Client: The target is a GFA family protein from Paracoccaceae: MRELPEFSGRCQCGAVKYSVSAGFGKANVCFCNMCKRATGSEVPSFISVPRERVTWYGTPAVYSSSDIATRGFCAKCGTPLYYAGNDSDTWGLAAGTADVSISPDVVFYYNQHPEWLASLDDLPRPDFEASACSGDDQSA

The starting minibinder is: GYENMTKKERARQAIAEAIEKFPDFPGEAYQLYDTYTYETGDDDPTPEELIAYLEEQFAEYEAAR

Predicted structure:
């Protein structure tokens, strides 16, 4: 575990927000099929922080992920917000909801990662400036 | 008592023993338990079965580095 800065996060629509005080925490990626389906992501990532360091603004909707855990999401926009063991002292905040980038400390179920992830840096990047200029020039 | 432990109480015990074995991952022990039951279909593991599975997963992680 390491020192994390103070940060905030929110769902897509802003109906549910949170703040996290500075302190001890960590982040993970989990390639298990449960996390992929629950988040709709091939690269699910979570920031694990003590519950007492998180202040919620708005209320996540919640469902039982299993007999021992719940998952929170925004009822308005559907954004997955957290995983939490029912008796756990931590929130597993969905990392994509955070307003900062926190590097993962660990990967679970690495052998289930998508094959394309190894070539992420090799994927073509759109030339938005050339495309935008071309589109703007042709709009007349 | 012990002879009357529910499945949920056994799950809590298995998670607690996993936390003792892997103390750096206390919140993640719940996540990893859930993943075990989801991926294997075994919804009532002993602590030993859960820990053995996690050790195997960590060995694969180490080998993939």
């Amino acid at each position: 575990m390491r020192e994390l800065p103070e940060f905030s996060g929110r769902c897509q629509c802003g109906a549910v927000k949170y703040s996290v005080s500075a302190g001890f925490g960590k982040a993970n990626v989990c390639f298990c099929n449960m996390c992929k389906r629950a988040t709709g992501s091939e690269v699910p990532s979570f920031i694990s922080v003590p519950r007492e360091r998180v202040t919620w603004y708005g209320t996540p909707a919640v469902y039982s992920s299993s007999d021992i855990a719940t998952r929170g999401f925004c009822a308005k926009c559907g954004t997955p917000l957290y995983y939490a063991g029912n008796d756990s002292d931590t929130w597993g905040l969905a990392a994509g909801t955070a307003d900062v980038s926190i590097s993962p400390d660990v990967v679970f179920y690495y052998n289930q990662h998508p094959e394309w992830l190894a070539s992420l840096d090799d994927l073509p990047r759109p030339d938005f400036e050339a495309s935008a200029c071309s589109g703007d020039d042709q709009s007349a | 008592g012990y002879e009357n432990m529910t499945k949920k109480e056994r799950a809590r015990q298995a998670i607690a023993e996993a936390i003792e074995k892997f103390p750096d991952f206390p919140g993640e022990a719940y996540q990893l338990y859930d993943t075990y039951t989801y991926e294997t279909g075994d919804d009532d593991p002993t602590p030993e079965e859960l820990i053995a599975y996690l050790e195997e997963q960590f060995a694969e992680y180490e080998a993939a580095r």

Consultant: All the structures and effects here come from computation, not from experiment.

Client: What happens on swapping the binder's aspartate 34 to asparagine?

Consultant: The design underperforms the starting binder in silico. Aspartate, on helix 2, hydrogen bonds to the target's Ser66 and Tyr83 and rests against Met34 and Ile68. With asparagine, no reliable complex is predicted. Their shapes are similar, so the charge or the paired acceptor oxygens probably matter.

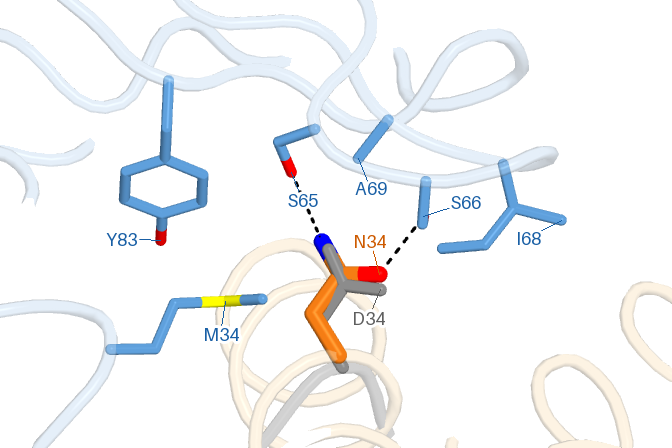
Aspartate 34 to asparagine, old side chain gray and new orange, with target residues including Ser66 and Tyr83 in blue. In every panel, a dashed line is a polar contact in that particular model; the text follows the consensus of the predictions, so the two can differ.

Client: What about isoleucine 15 to glycine with glutamate 39 to arginine?

Consultant: It badly underperforms the parent, meaning the best design so far. Isoleucine touches the target's Ile68 and glutamate hydrogen bonds to its Asn33, but the new binder cannot be placed with confidence. Either the lost side chain or the reversed charge could be responsible.

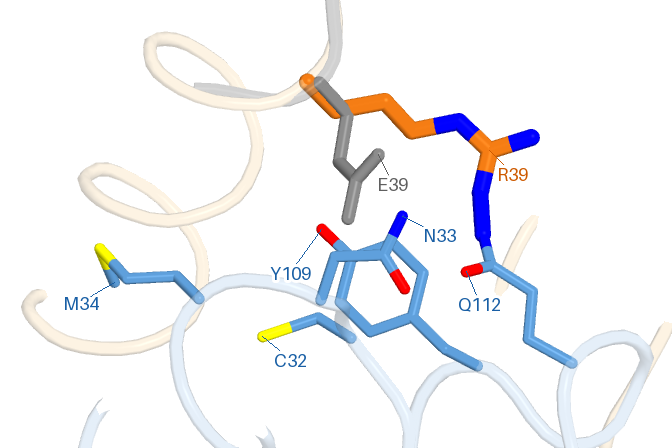
Glutamate 39 to arginine, beside target Cys32, Asn33 and Gln112.

Client: And glutamate 28 to lysine with leucine 32 to glutamate?

Consultant: This pair underperforms by a wide margin. Both original residues lie against the target's Phe108, and leucine also meets Tyr109. No dependable arrangement emerges afterward. Burying a charge beside those rings may be costly, though the swaps aren't separated.

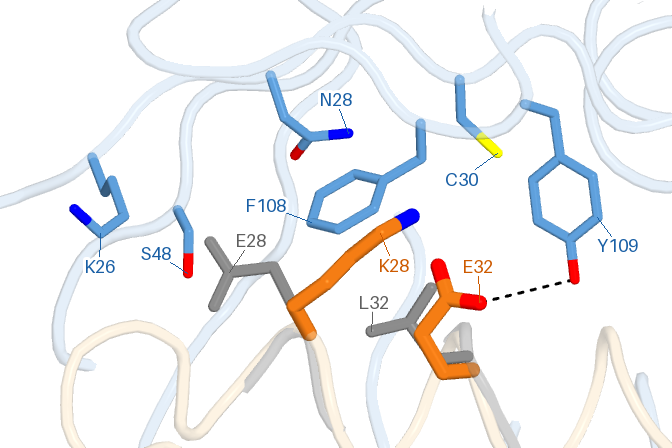
Glutamate 28 to lysine and leucine 32 to glutamate, near target Phe108 and Tyr109.

Client: How does tyrosine 33 to histidine fare?

Consultant: In silico, it underperforms. Either ring touches the target's Ile68, while elsewhere binder Glu60 stops packing against target Asn111. The smaller, more polar histidine may cover isoleucine less well, but the contacts don't settle it.

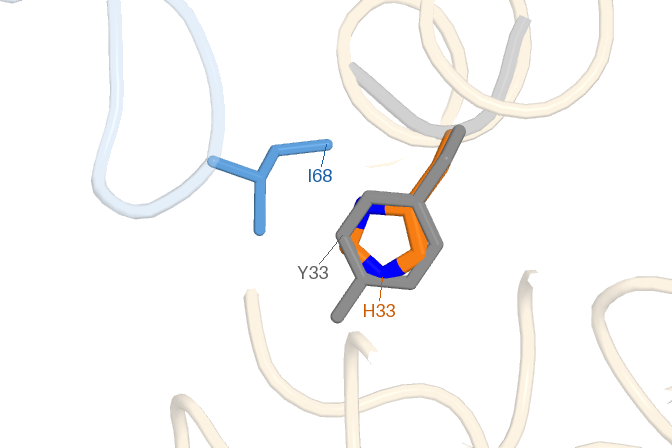
Tyrosine 33 to histidine, beside target Ile68.

Client: Suppose we swap tyrosine 30 to glutamate and aspartate 34 to leucine?

Consultant: The design underperforms severely. Tyrosine lies across the target's Ile68, Gly85, Asp87 and Ser88, and aspartate bonds to its Ser66 and Tyr83. With both the ring and those hydrogen-bonding oxygens gone, the prediction finds no convincing placement.

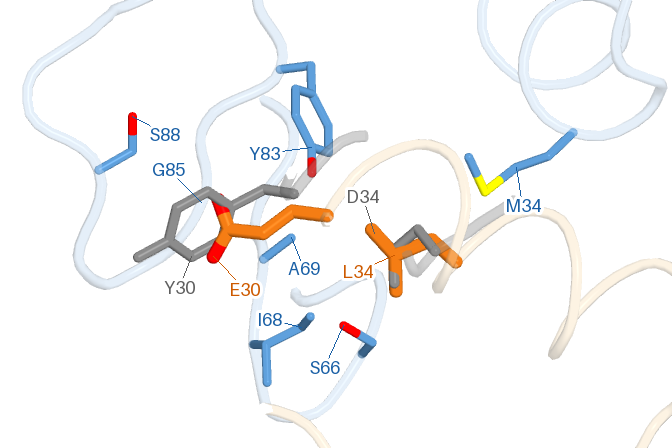
Tyrosine 30 to glutamate and aspartate 34 to leucine, near target Ser66, Ile68 and Tyr83.

Client: What of phenylalanine 25 to lysine with glutamine 31 to phenylalanine?

Consultant: It roughly ties with the parent, which stays. Position 25 gives up the target's Val106 and Phe108 and only grazes Lys26. The new Phe31 loses a backbone hydrogen bond to target Tyr83 but nestles among Cys30, Cys35, Tyr83 and Phe108. Gains and losses may cancel.

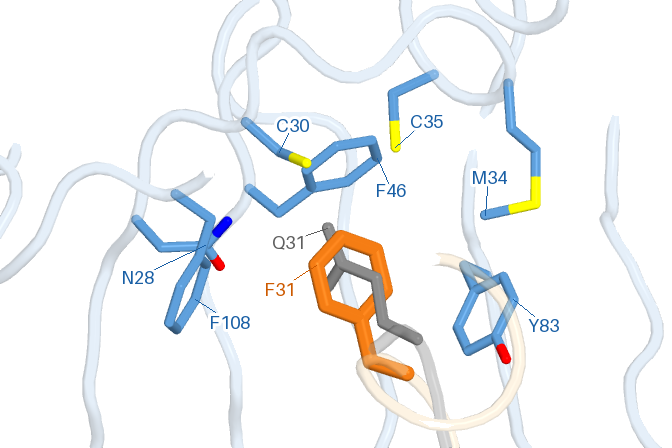
Glutamine 31 to phenylalanine, among target Cys30, Cys35, Tyr83 and Phe108.

Client: And threonine 35 to serine?

Consultant: That outperforms in silico and becomes the parent. Serine keeps the target's Cys32 and Tyr109 as neighbors and adds a backbone hydrogen bond to Tyr109. Binder Gln31 now bonds to target Asn28, and binder Glu39 gains packing, although Phe25 and Leu32 lose some. Dropping a methyl group may let helix 2 settle more comfortably.

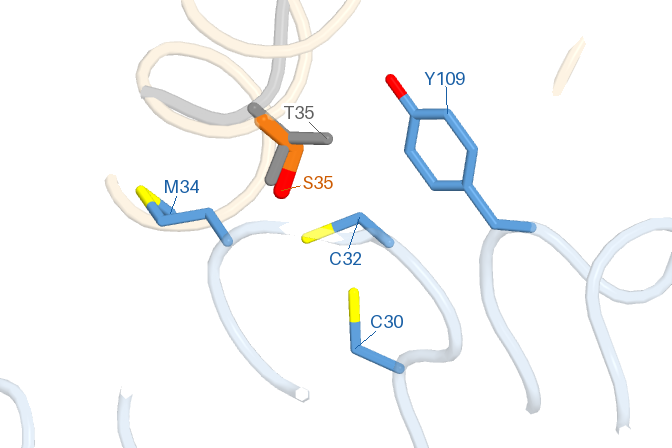
Threonine 35 to serine, beside target Cys32 and Tyr109.

Client: What does tyrosine 30 to arginine do?

Consultant: It underperforms heavily. Tyrosine spans the target's Ile68 and the stretch from Gly85 to Ser88, whereas arginine yields no trustworthy complex. A flexible, charged chain seems a poor substitute for a broad ring here.

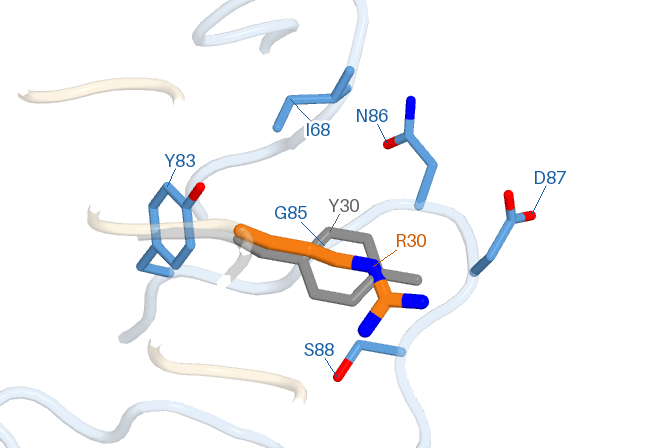
Tyrosine 30 to arginine, near target Ile68, Gly85 and Ser88.

Client: How about phenylalanine 25 to tyrosine with tyrosine 53 to asparagine?

Consultant: Together they outperform the parent, and both carry forward. Phe25 only skims the target's Lys26 and Val106, while tyrosine packs against both. Asn53, on binder helix 3, keeps a hydrogen bond to target Tyr109 without the old ring's packing. Binder Glu39 also gains a bond to target Gln112. Neither swap can take sole credit.

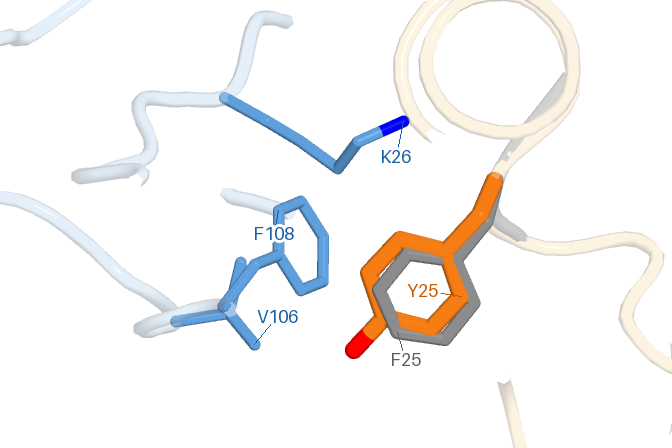
Phenylalanine 25 to tyrosine, near target Lys26, Val106 and Phe108.

Client: And tyrosine 30 to arginine with glutamate 60 to isoleucine?

Consultant: The combination underperforms. Arg30 keeps the backbone hydrogen bond to target Tyr83, but of tyrosine's packing partners only Ser88 remains. Ile60 trades a hydrogen bond to target Asn111 for packing against Tyr110 and Asn111. Given its earlier result, arginine is the likelier cause.

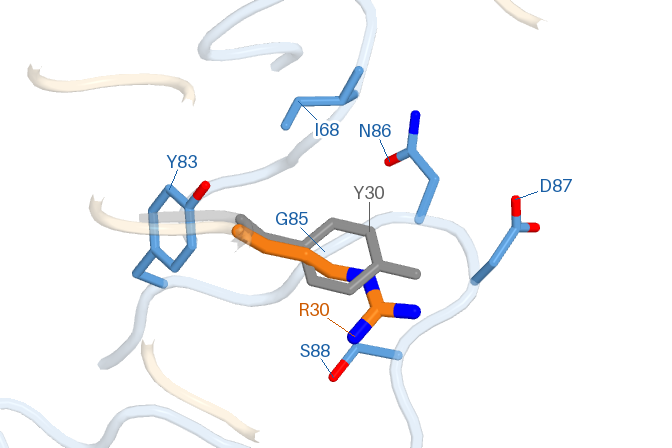
Tyrosine 30 to arginine, with target Tyr83, Asp87 and Ser88.

Client: What if arginine 12 to lysine accompanies tyrosine 30 to arginine?

Consultant: This design underperforms too. Lysine, on helix 1, preserves the salt bridge to target Asp87. Arg30 again loses most of the ring's packing, and binder Ile15 leaves target Ile68, so poorer coverage of that patch may explain it.

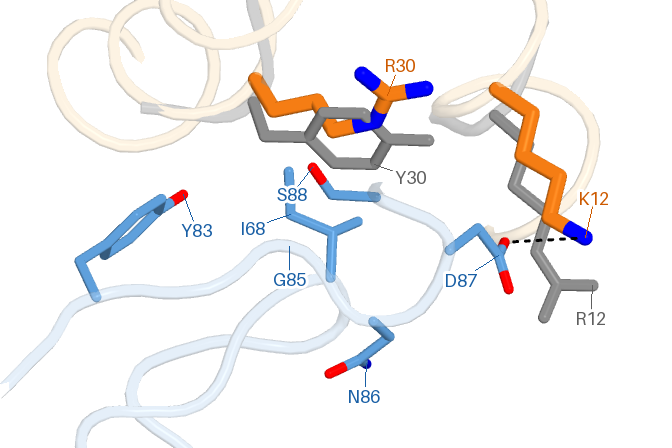
Arginine 12 to lysine and tyrosine 30 to arginine, near target Ile68 and Asp87.

Client: And glutamate 60 to isoleucine alone?

Consultant: It outperforms in silico, giving a new parent. The hydrogen bond to target Asn111 gives way to packing against Tyr110, and binder Phe58 reaches target Val106. A nonpolar side chain apparently suits that aromatic neighbor.

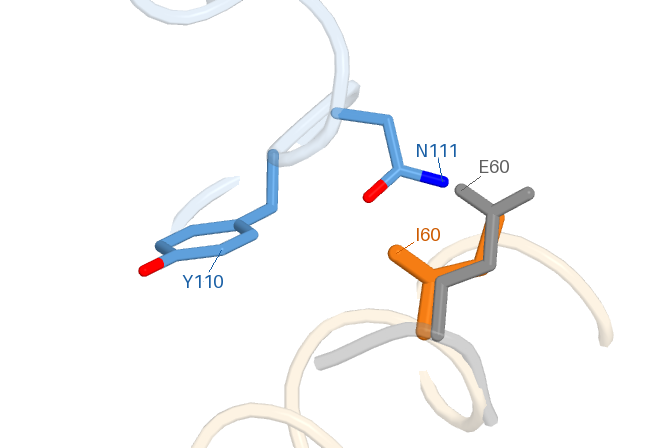
Glutamate 60 to isoleucine, beside target Tyr110 and Asn111.

Client: What about arginine 12 to lysine alone?

Consultant: The result is about level with the parent, and the swap isn't kept. Both residues form the salt bridge with target Asp87, suggesting that either positive side chain serves.

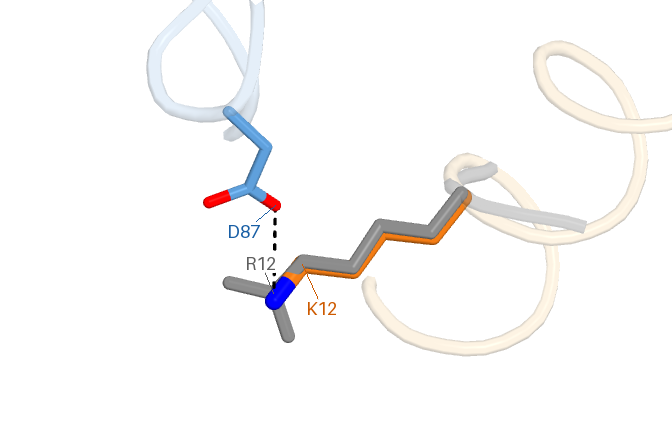
Arginine 12 to lysine, beside target Asp87.

Client: How does glutamate 39 to arginine do by itself?

Consultant: It greatly underperforms. Glutamate fits against the target's Cys32, Asn33 and Tyr109, hydrogen bonding to Asn33 and Gln112. Arginine merely brushes Tyr109. This site seems to favor a hydrogen bond acceptor, and arginine is a longer donor.

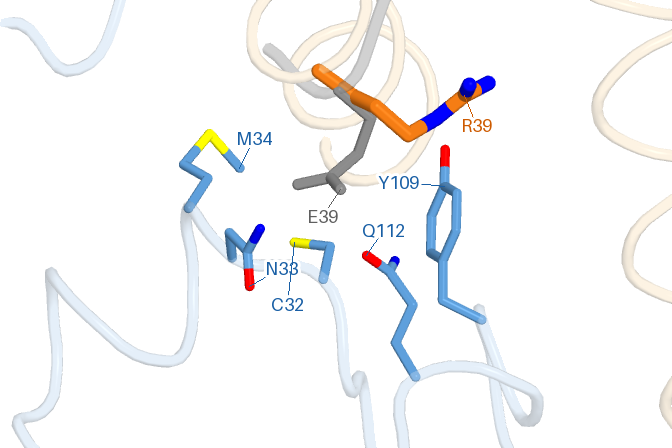
Glutamate 39 to arginine, near target Asn33, Tyr109 and Gln112.

Client: And alanine 64 to phenylalanine?

Consultant: The parent outperforms this design. Both side chains, near the end of helix 3, touch target Tyr110, so the ring finds no new partner. Meanwhile binder Tyr61 loses target Val106, perhaps because the added bulk shifts the helix.

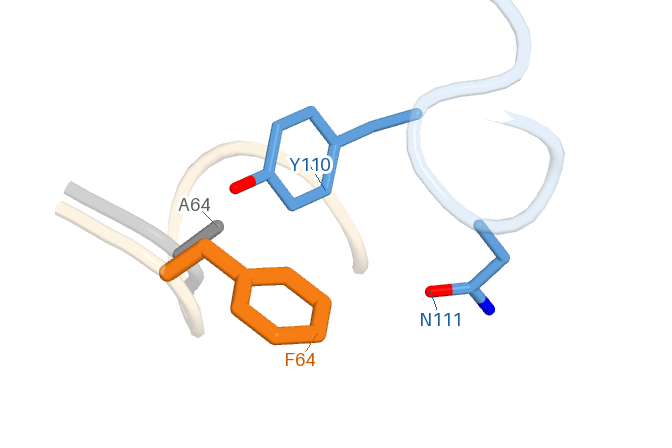
Alanine 64 to phenylalanine, beside target Tyr110 and Asn111.

Client: What comes of serine 35 to valine?

Consultant: Valine underperforms in silico. It still meets the target's Cys32 and Tyr109, but binder Gln31 loses its bond to target Asn28, and binder Tyr30 and Leu32 lose some packing. Valine branches like threonine, so both may crowd a spot that serine fits.

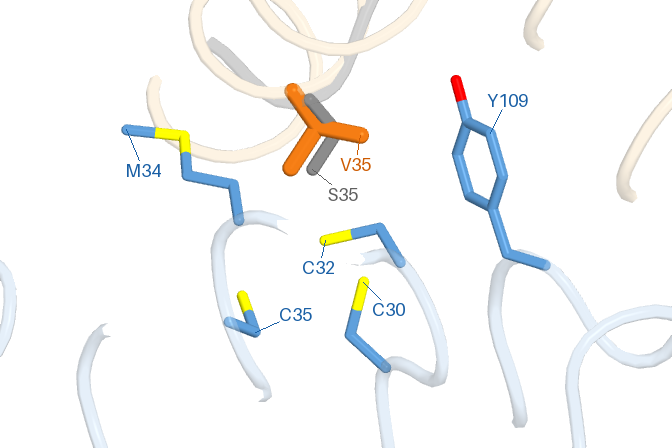
Serine 35 to valine, near target Cys32, Met34 and Tyr109.

Client: How about alanine 11 to glutamine with tyrosine 30 to arginine?

Consultant: That underperforms sharply. Alanine hardly reaches target Ile68, while glutamine packs there and bonds to Asp67. However, Arg30 loses packing against the target's Ile68, Tyr83 and Gly85, and binder Arg12 loses its salt bridge. The added contacts apparently cannot compensate.

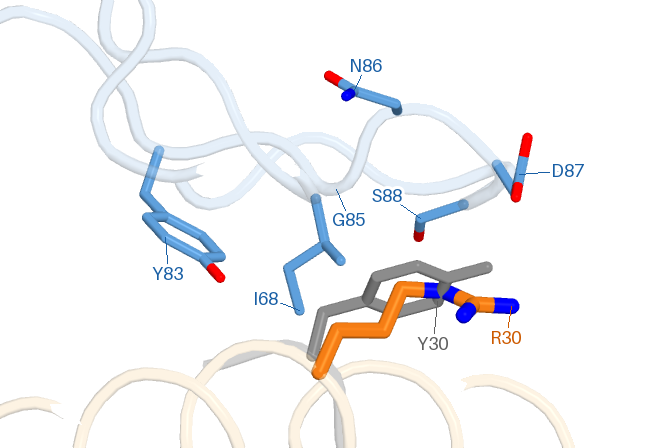
Tyrosine 30 to arginine, among target Ile68, Tyr83, Gly85 and Asp87.

Client: And serine 35 to valine with glutamate 39 to lysine?

Consultant: By a large margin, the pair underperforms. Valine adds contact with target Met34, but lysine retains only the bond to Gln112, giving up Cys32, Asn33 and Tyr109. Valine alone costs less, which suggests that positive charge at 39 again hurts.

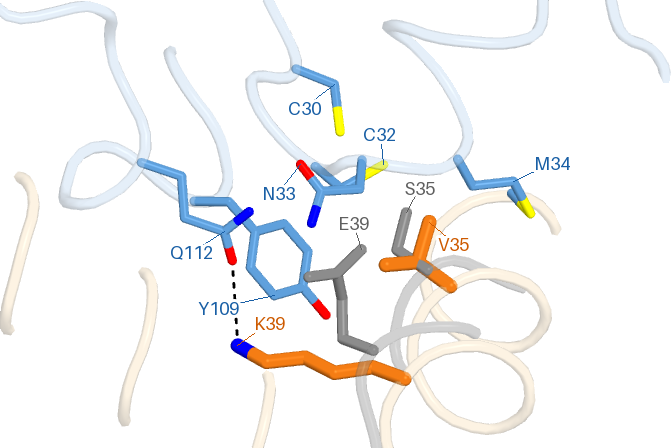
Serine 35 to valine and glutamate 39 to lysine, near target Asn33, Met34 and Gln112.

Client: What about glutamine 31 to isoleucine with serine 35 to methionine?

Consultant: It strongly underperforms in silico. Isoleucine gains the target's Cys35 but loses the hydrogen bond to Asn28, while methionine adds Cys30 and Phe108 as neighbors. Crowding or the missing bond may outweigh the extra packing.

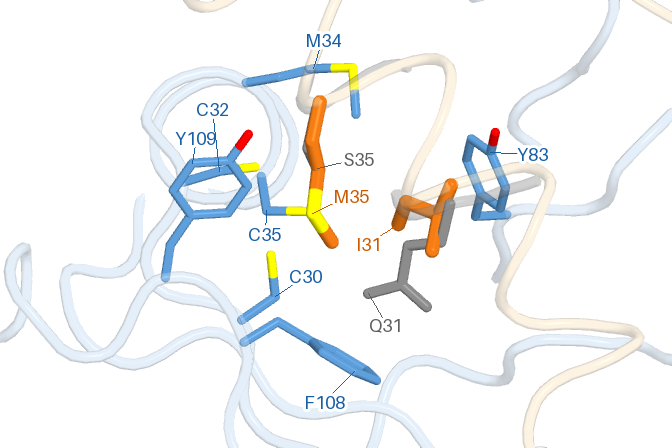
Glutamine 31 to isoleucine and serine 35 to methionine, among target Cys30, Cys35 and Phe108.

Client: Which design is best overall?

Consultant: It combines threonine 35 to serine, phenylalanine 25 to tyrosine, tyrosine 53 to asparagine and glutamate 60 to isoleucine. It far outperforms the start in silico, with a confidently predicted interface: GYENMTKKERARQAIAEAIEKFPDYPGEAYQLYDSYTYETGDDDPTPEELIANLEEQFAIYEAAR

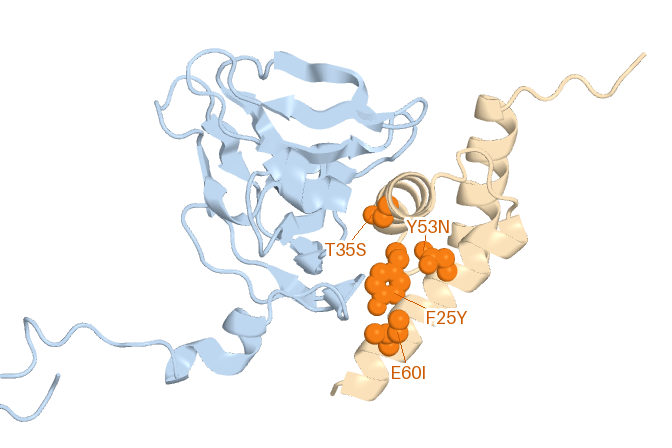
The whole final complex, target pale blue and binder pale orange, with side chains that differ from the start as orange spheres.

Client: So what does this target want from a binder?

Consultant: The predictions favor an interface centered on binder helix 2. That means tyrosine at 30 across target Ile68 and Gly85, aspartate at 34 bonding to target Ser66 and Tyr83, a small serine at 35, and glutamate at 39 bonding to target Asn33 and Gln112.

Around that core, they favor isoleucine at 60 against target Tyr110 and accept arginine or lysine at 12 opposite target Asp87. Binder Leu32, Tyr25 and Asn53 look worth keeping, though that evidence comes only from paired swaps. They disfavor arginine at 30, histidine at 33, asparagine at 34, branching at 35, positive charge at 39 and a bulky ring at 64.